Side-chain substitutions in a minibinder against a DUF1990 protein

An arginine on a long helix stood at the center of the binding site, where several binder side chains converged on it. It belonged to the target, a DUF1990 domain-containing protein from Actinomycetes, and lay between an exposed strand edge and a hydrophobic patch. All structures and binding effects described here were a model's predictions, presumably sensible but never measured.

Target sequence: MSDLTYPEIGATAGVLPPGYHHVRAERVIGRGRFAFEQAADALLCGAVQRRAGATVRMSETPLRVGTRIDMRLGPFGIPCLVVWAERDDQHAGFAYGSLPGHPESGEERFELALAPTGEVTFTITAFSRPGRWFTRLAWPLNRAIQRRMTARYLCTLDSPTR

Starting minibinder: MRLRRVRFTYRNAIRIEVVYDEDEDEGEVEDIARSPAALRAKAERFIREMGLGEEEAAQLRRLVEMALDDDLELLDMEVEDD

The 82-residue binder paired its second strand with the target's strand edge and set three helices against the neighboring surface. Each candidate was built from the parent sequence, meaning the best design so far. Substituted residues always belonged to the binder.

The first candidate combined Tyr10Arg and Ile16Phe. Tyr10, on the first strand, had hydrogen-bonded to target Arg147, the central arginine, while Ile16, on the second, lay among target Ala25, Arg147, Thr150 and Ala151. The pair scored far below the parent sequence, and no reliable complex emerged. Charge repulsion, crowding by the ring, or both may have been responsible.

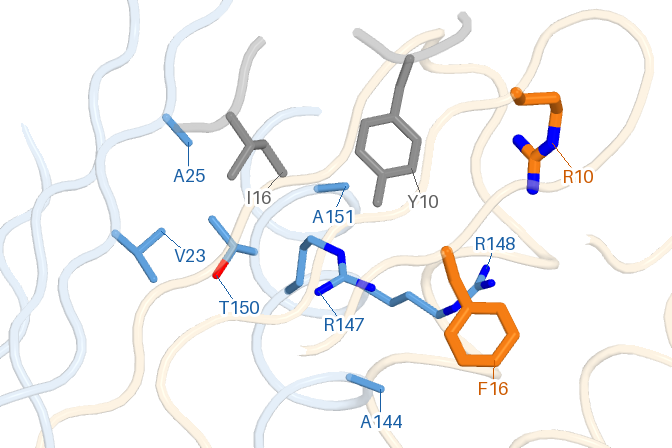
Ile16Phe and Tyr10Arg are overlaid on the parent's pose near target Ala25 and Arg147, with old side chains gray, new ones orange and target residues blue. In every panel, a dashed line is a polar contact in that particular model; only those that persist from model to model count as bonds in the text.

Arg15Gln and Val19Ala changed strand residues whose backbones bonded to target Glu26 and His22, respectively, with the valine also resting against that histidine. They were predicted to diminish binding sharply. The binder could not be placed with confidence, perhaps partly because alanine supports a strand less well than valine.

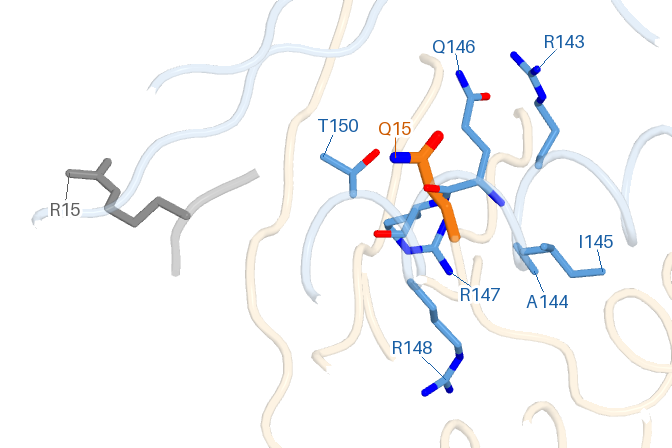
Arg15Gln is overlaid on the parent's pose, with target Arg143, Arg147 and Arg148.

Ala67Leu and Asp69Ser lay in the third helix, where the alanine had touched target Arg148 and the aspartate had formed a salt bridge with target Arg152. This candidate was predicted to boost binding greatly and became the parent sequence. Leu67 reached target Ile145, Arg148 and Met149 and made a backbone hydrogen bond to that arginine, while Ser69 had no lasting partner. Better filling of a hydrophobic hollow was the likely reason, although neither substitution was tested alone.

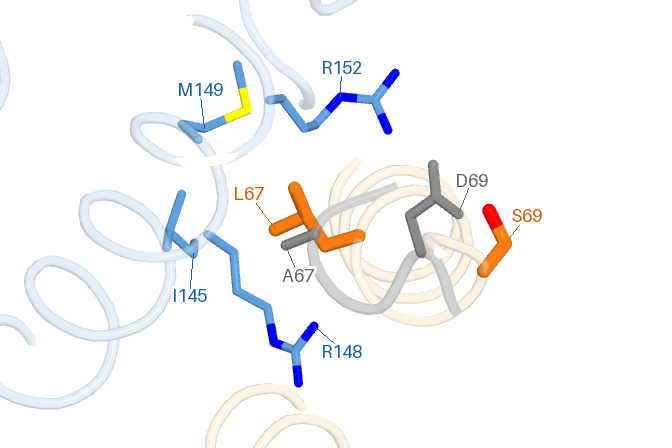
Ala67Leu and Asp69Ser are shown with target Ile145, Arg148, Met149 and Arg152.

Tyr10Ser and Glu17Thr replaced a ring that now only grazed target Arg147 and a residue paired through its backbone with target Arg24. They were expected to hurt badly. With no dependable pose, the cause remained unclear.

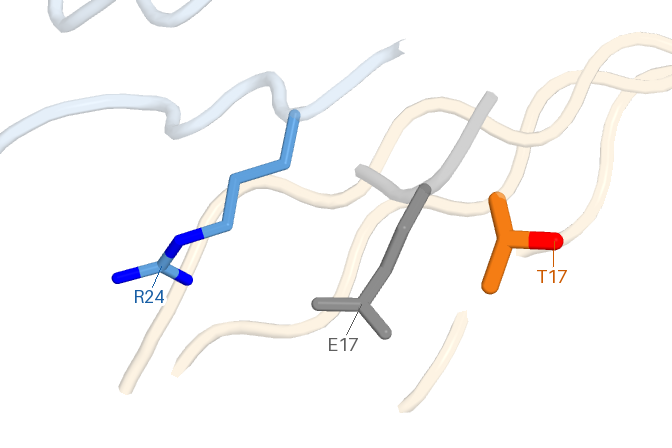
Glu17Thr is overlaid on the parent's pose beside target Arg24.

Val18Gln altered a strand residue lying against target His21, and Ala33Asp a first-helix residue that brushed target Arg147. The combination was predicted to be neutral and was not kept. Gln18 met target Arg143 and hydrogen-bonded to Arg147, with which Asp33 formed a salt bridge. These polar bonds may only have repaid the cost of shedding water.

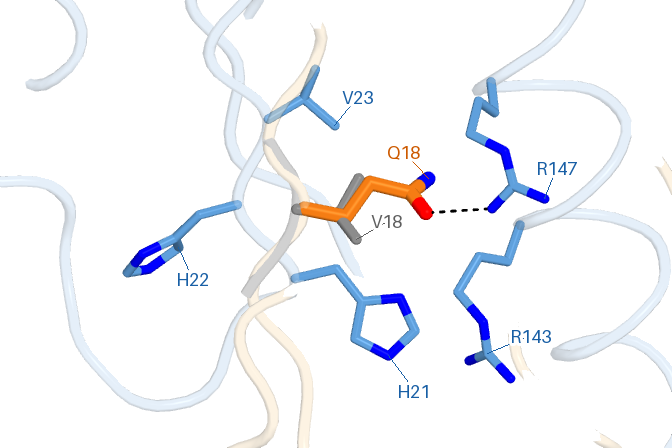
Val18Gln is shown with target His21, Arg143 and Arg147.

Lys42Leu came with Leu72Phe. The second-helix lysine had skimmed target Pro140 and Leu141, and the loop leucine had rested on target Arg148 and Ala151. The candidate scored well below its parent. Leu42 settled against the proline and leucine, and Phe72 against target Ala151, Arg152 and Cys155, but binder Leu63 lost target Ile145. The added packing may have disturbed the fit nearby.

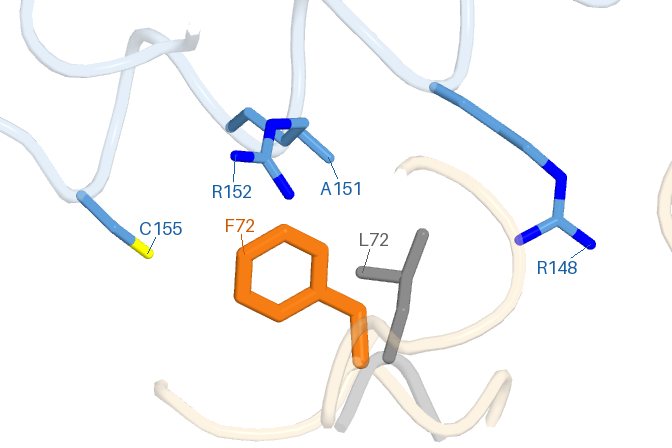
Leu72Phe is shown with target Ala151, Arg152 and Cys155.

Ile16Leu changed the strand residue beside target Ala25 and Ala151, while Leu63Lys changed a third-helix contact with target Leu73, Gly74 and Ile145. Together they were predicted to diminish binding. Leu16 no longer reached target Ala151, and Lys63 traded target Ile145 for a hydrogen bond to the backbone of target Gly53. That bond probably did not make up for the lost hydrophobic contact.

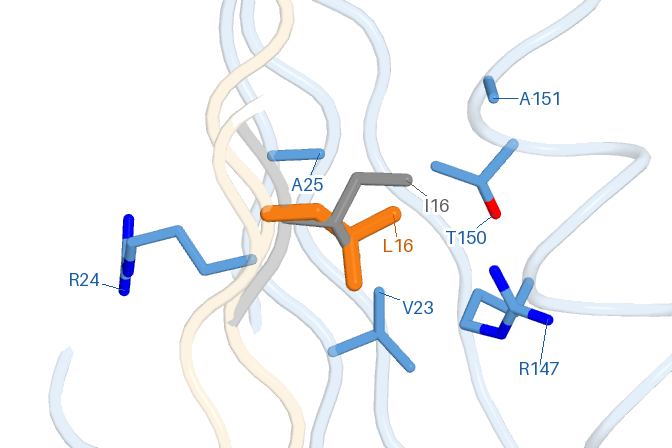
Ile16Leu is shown with target Ala25, Thr150 and Ala151.

Ile16Trp and Ala33Gln enlarged the isoleucine tucked between the target's strand and helix and the alanine near target Arg147. They were predicted to be strongly deleterious. No convincing complex formed, plausibly because tryptophan was too bulky for that space.

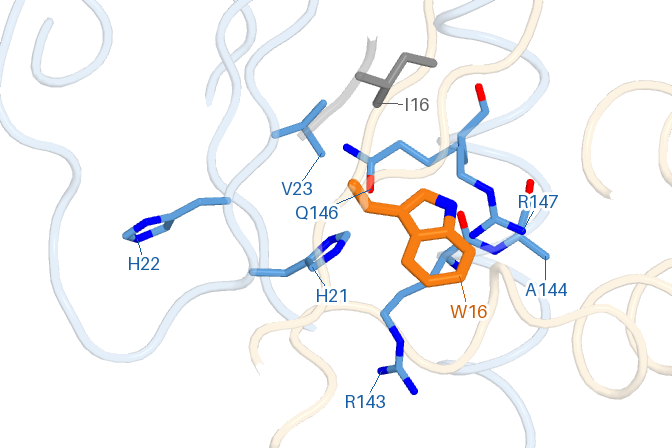
Ile16Trp is overlaid on the parent's pose, with target Val23, Arg143 and Arg147.

Ile16Arg placed a charge in the same recess, and Gln59Ile replaced a third-helix residue lying on target Gly74 and Pro75. This pair was expected to hurt considerably. Ile59 kept the same partners, whereas Arg16 bonded to the backbone of target Arg147 but lost target Thr150 and Ala151. A positive charge probably suited this partly hydrophobic, arginine-bordered spot poorly.

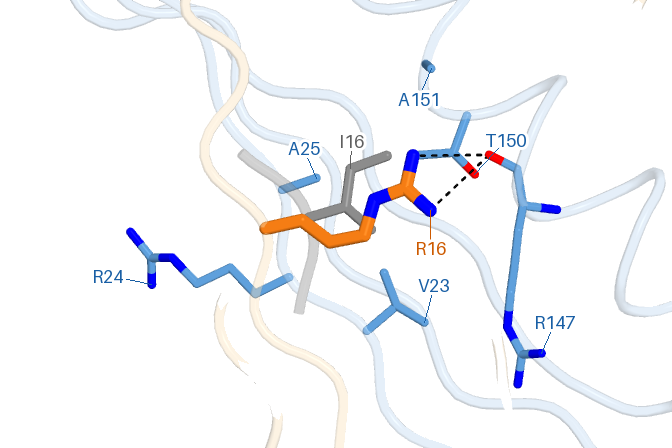
Ile16Arg is shown with target Ala25, Arg147 and Thr150.

Ala13Trp and Met50Val changed a strand residue at the fringe of target Glu26, Arg27 and Val28 and a second-helix residue with no consistent contact. The candidate scored about level with the parent sequence, which was retained. Neither new side chain engaged the target further, suggesting that both positions were peripheral.

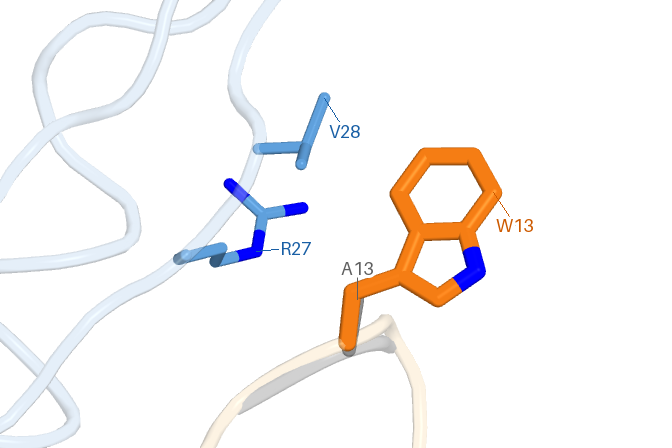
Ala13Trp is shown with target Arg27 and Val28.

Ile16Asp replaced the isoleucine facing target Ala25 and Thr150, and Glu73Asp shortened a loop residue without a steady partner. They were predicted to be deleterious. Asp73 stayed unengaged, and Asp16 made only a backbone hydrogen bond to target Arg24 as the strand pairing rearranged. Loss of the isoleucine's packing was the likelier cause.

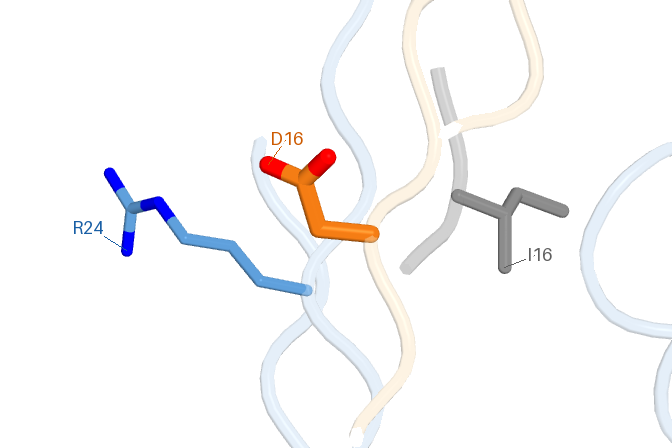
Ile16Asp is shown beside target Arg24, with the parent overlaid on the new pose.

Ala13Gly and Leu72Phe altered the alanine bordering target Arg27 and the leucine on target Arg148 and Ala151. Little change in binding was expected, and the parent sequence stood. Gly13 remained marginal, while Phe72 again met target Ala151, Arg152 and Cys155. Tolerance of the ring here pointed to Lys42Leu, alone or in combination, as the trouble in the earlier Phe72 candidate.

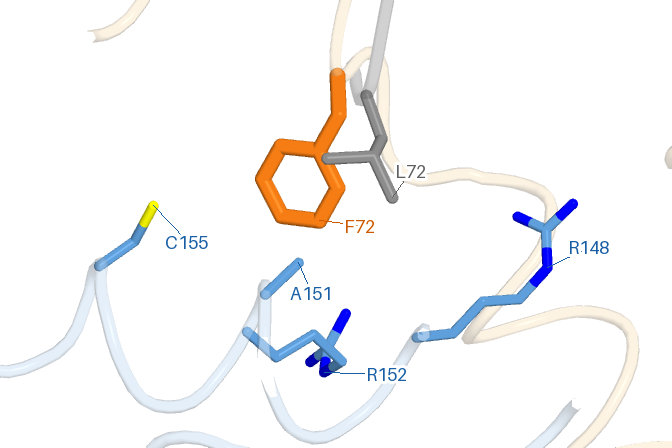
Leu72Phe is shown among target Arg148, Ala151, Arg152 and Cys155.

Ala33Gln, next to target Arg147, was then paired with Leu67Gln, at the leucine contacting target Ile145, Arg148 and Met149. The candidate scored far below its parent and had no trustworthy pose. This fitted a need for hydrophobicity at position 67, though Gln33 could also have contributed.

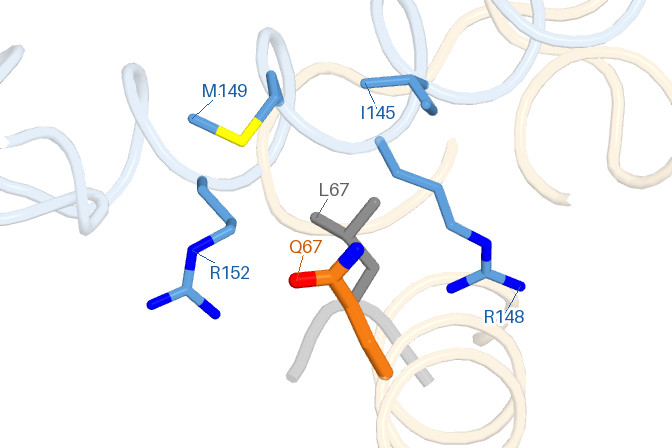
Leu67Gln is overlaid on the parent's pose, with target Ile145, Arg148 and Met149.

Leu60His and Leu72Asp replaced a third-helix leucine on target Pro75 and Phe76 and the loop leucine on target Arg148 and Ala151. They were predicted to diminish binding greatly. His60 kept its neighbors, but Asp72 made no stable contact, and binder Leu67 lost its hydrogen bond. Both sites appeared to prefer nonpolar side chains, despite the target arginines near position 72.

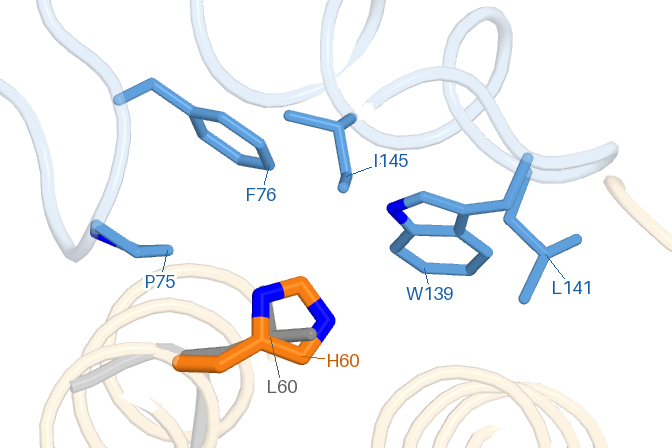
Leu60His is shown with target Pro75 and Phe76.

Phe8Tyr and Lys42Ala changed a first-strand ring resting on target Arg147 and the lysine at the edge of target Pro140 and Leu141. The pair was expected to help, and both substitutions entered the parent sequence. Tyr8 only brushed the arginine, and Ala42 sat against target Leu141. In the binder's first helix, Glu26 and Glu30 gained salt bridges to target Arg147, and Val29 reached target Arg143. A small residue at position 42 may have let the helices settle as leucine could not, but the tyrosine's share was unresolved.

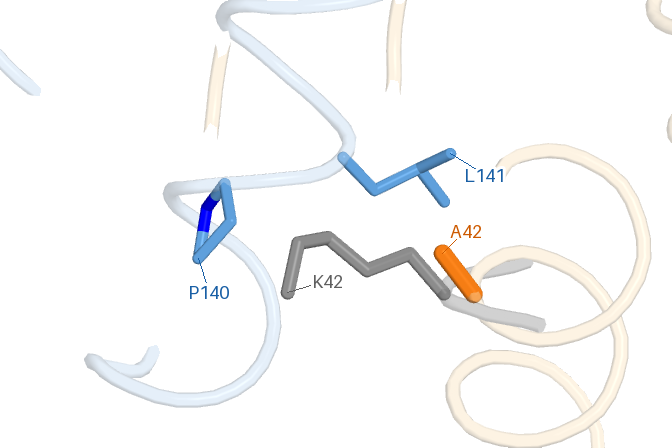
Lys42Ala is shown with target Pro140 and Leu141.

Val29Glu and Leu72Tyr replaced a valine on target Pro140 and Arg143 and a leucine now touching only target Arg148. They were predicted to be highly deleterious. Tyr72 met target Ala151, Arg152 and Cys155. Glu29 formed salt bridges with target Arg143 and Arg147, but those from binder Glu26 and Glu30 disappeared, suggesting that the acids competed for the central arginine.

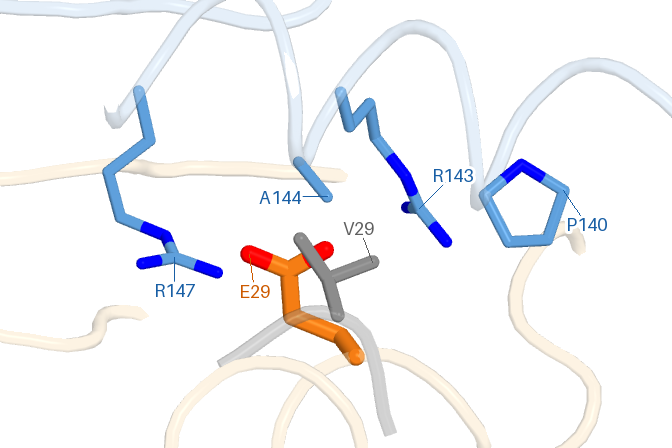
Val29Glu is shown with target Pro140, Arg143 and Arg147.

Ala33Arg came with Glu54Ala. Ala33 now nestled against target Ala144 and Arg147 and bonded through its backbone to target Arg148, whereas Glu54, in the third helix, had no regular contact. The candidate scored far below the parent sequence. Ala54 remained unengaged, while Arg33 put its positive charge beside target Arg147, which lost its salt bridges to the binder. Repulsion was the most plausible explanation.

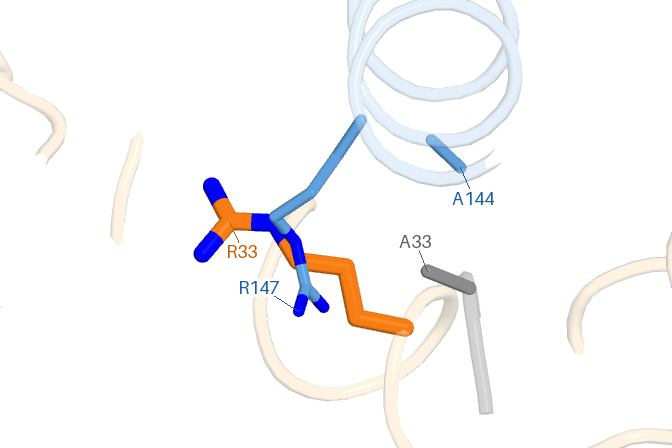
Ala33Arg is shown with target Ala144 and Arg147.

The best design overall carried Phe8Tyr, Lys42Ala, Ala67Leu and Asp69Ser. It scored far above the starting minibinder, and its interface was predicted with confidence.

Final sequence: MRLRRVRYTYRNAIRIEVVYDEDEDEGEVEDIARSPAALRAAAERFIREMGLGEEEAAQLRRLVEMLLSDDLELLDMEVEDD

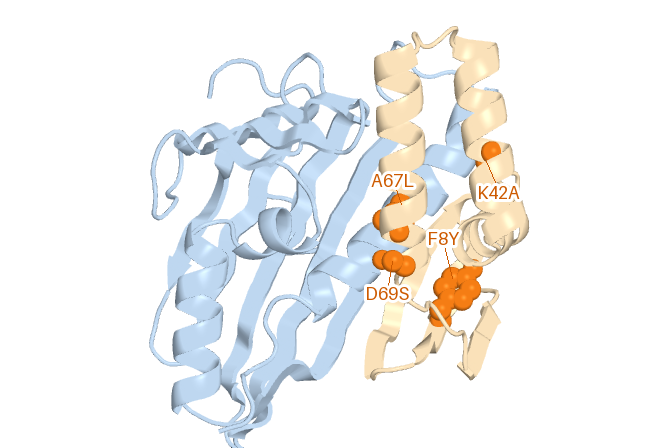
The final complex is shown with the target pale blue, the binder pale orange and the side chains that differ from the start as orange spheres.

Because substitutions came in pairs, the preferences of single positions remained inferences. The predictions favored a binder strand paired with target His22, Arg24 and Glu26 through the backbones of Val19, Glu17 and Arg15, with isoleucine at position 16 facing target Ala25 and Thr150. They also favored hydrophobic coverage, with Leu67 on target Ile145 and Met149, Leu60 and Leu63 along target Leu73 to Phe76, and leucine or phenylalanine at position 72. Binder Phe46, never varied, covered target Phe134 and Leu141. The best design kept small alanines at positions 33 and 42 and offered binder Glu26 and Glu30 to target Arg147. The predictions argued against reshaping or charging position 16, making the interface leucines polar, placing positive charge beside target Arg147, and adding salt bridges that displaced existing ones.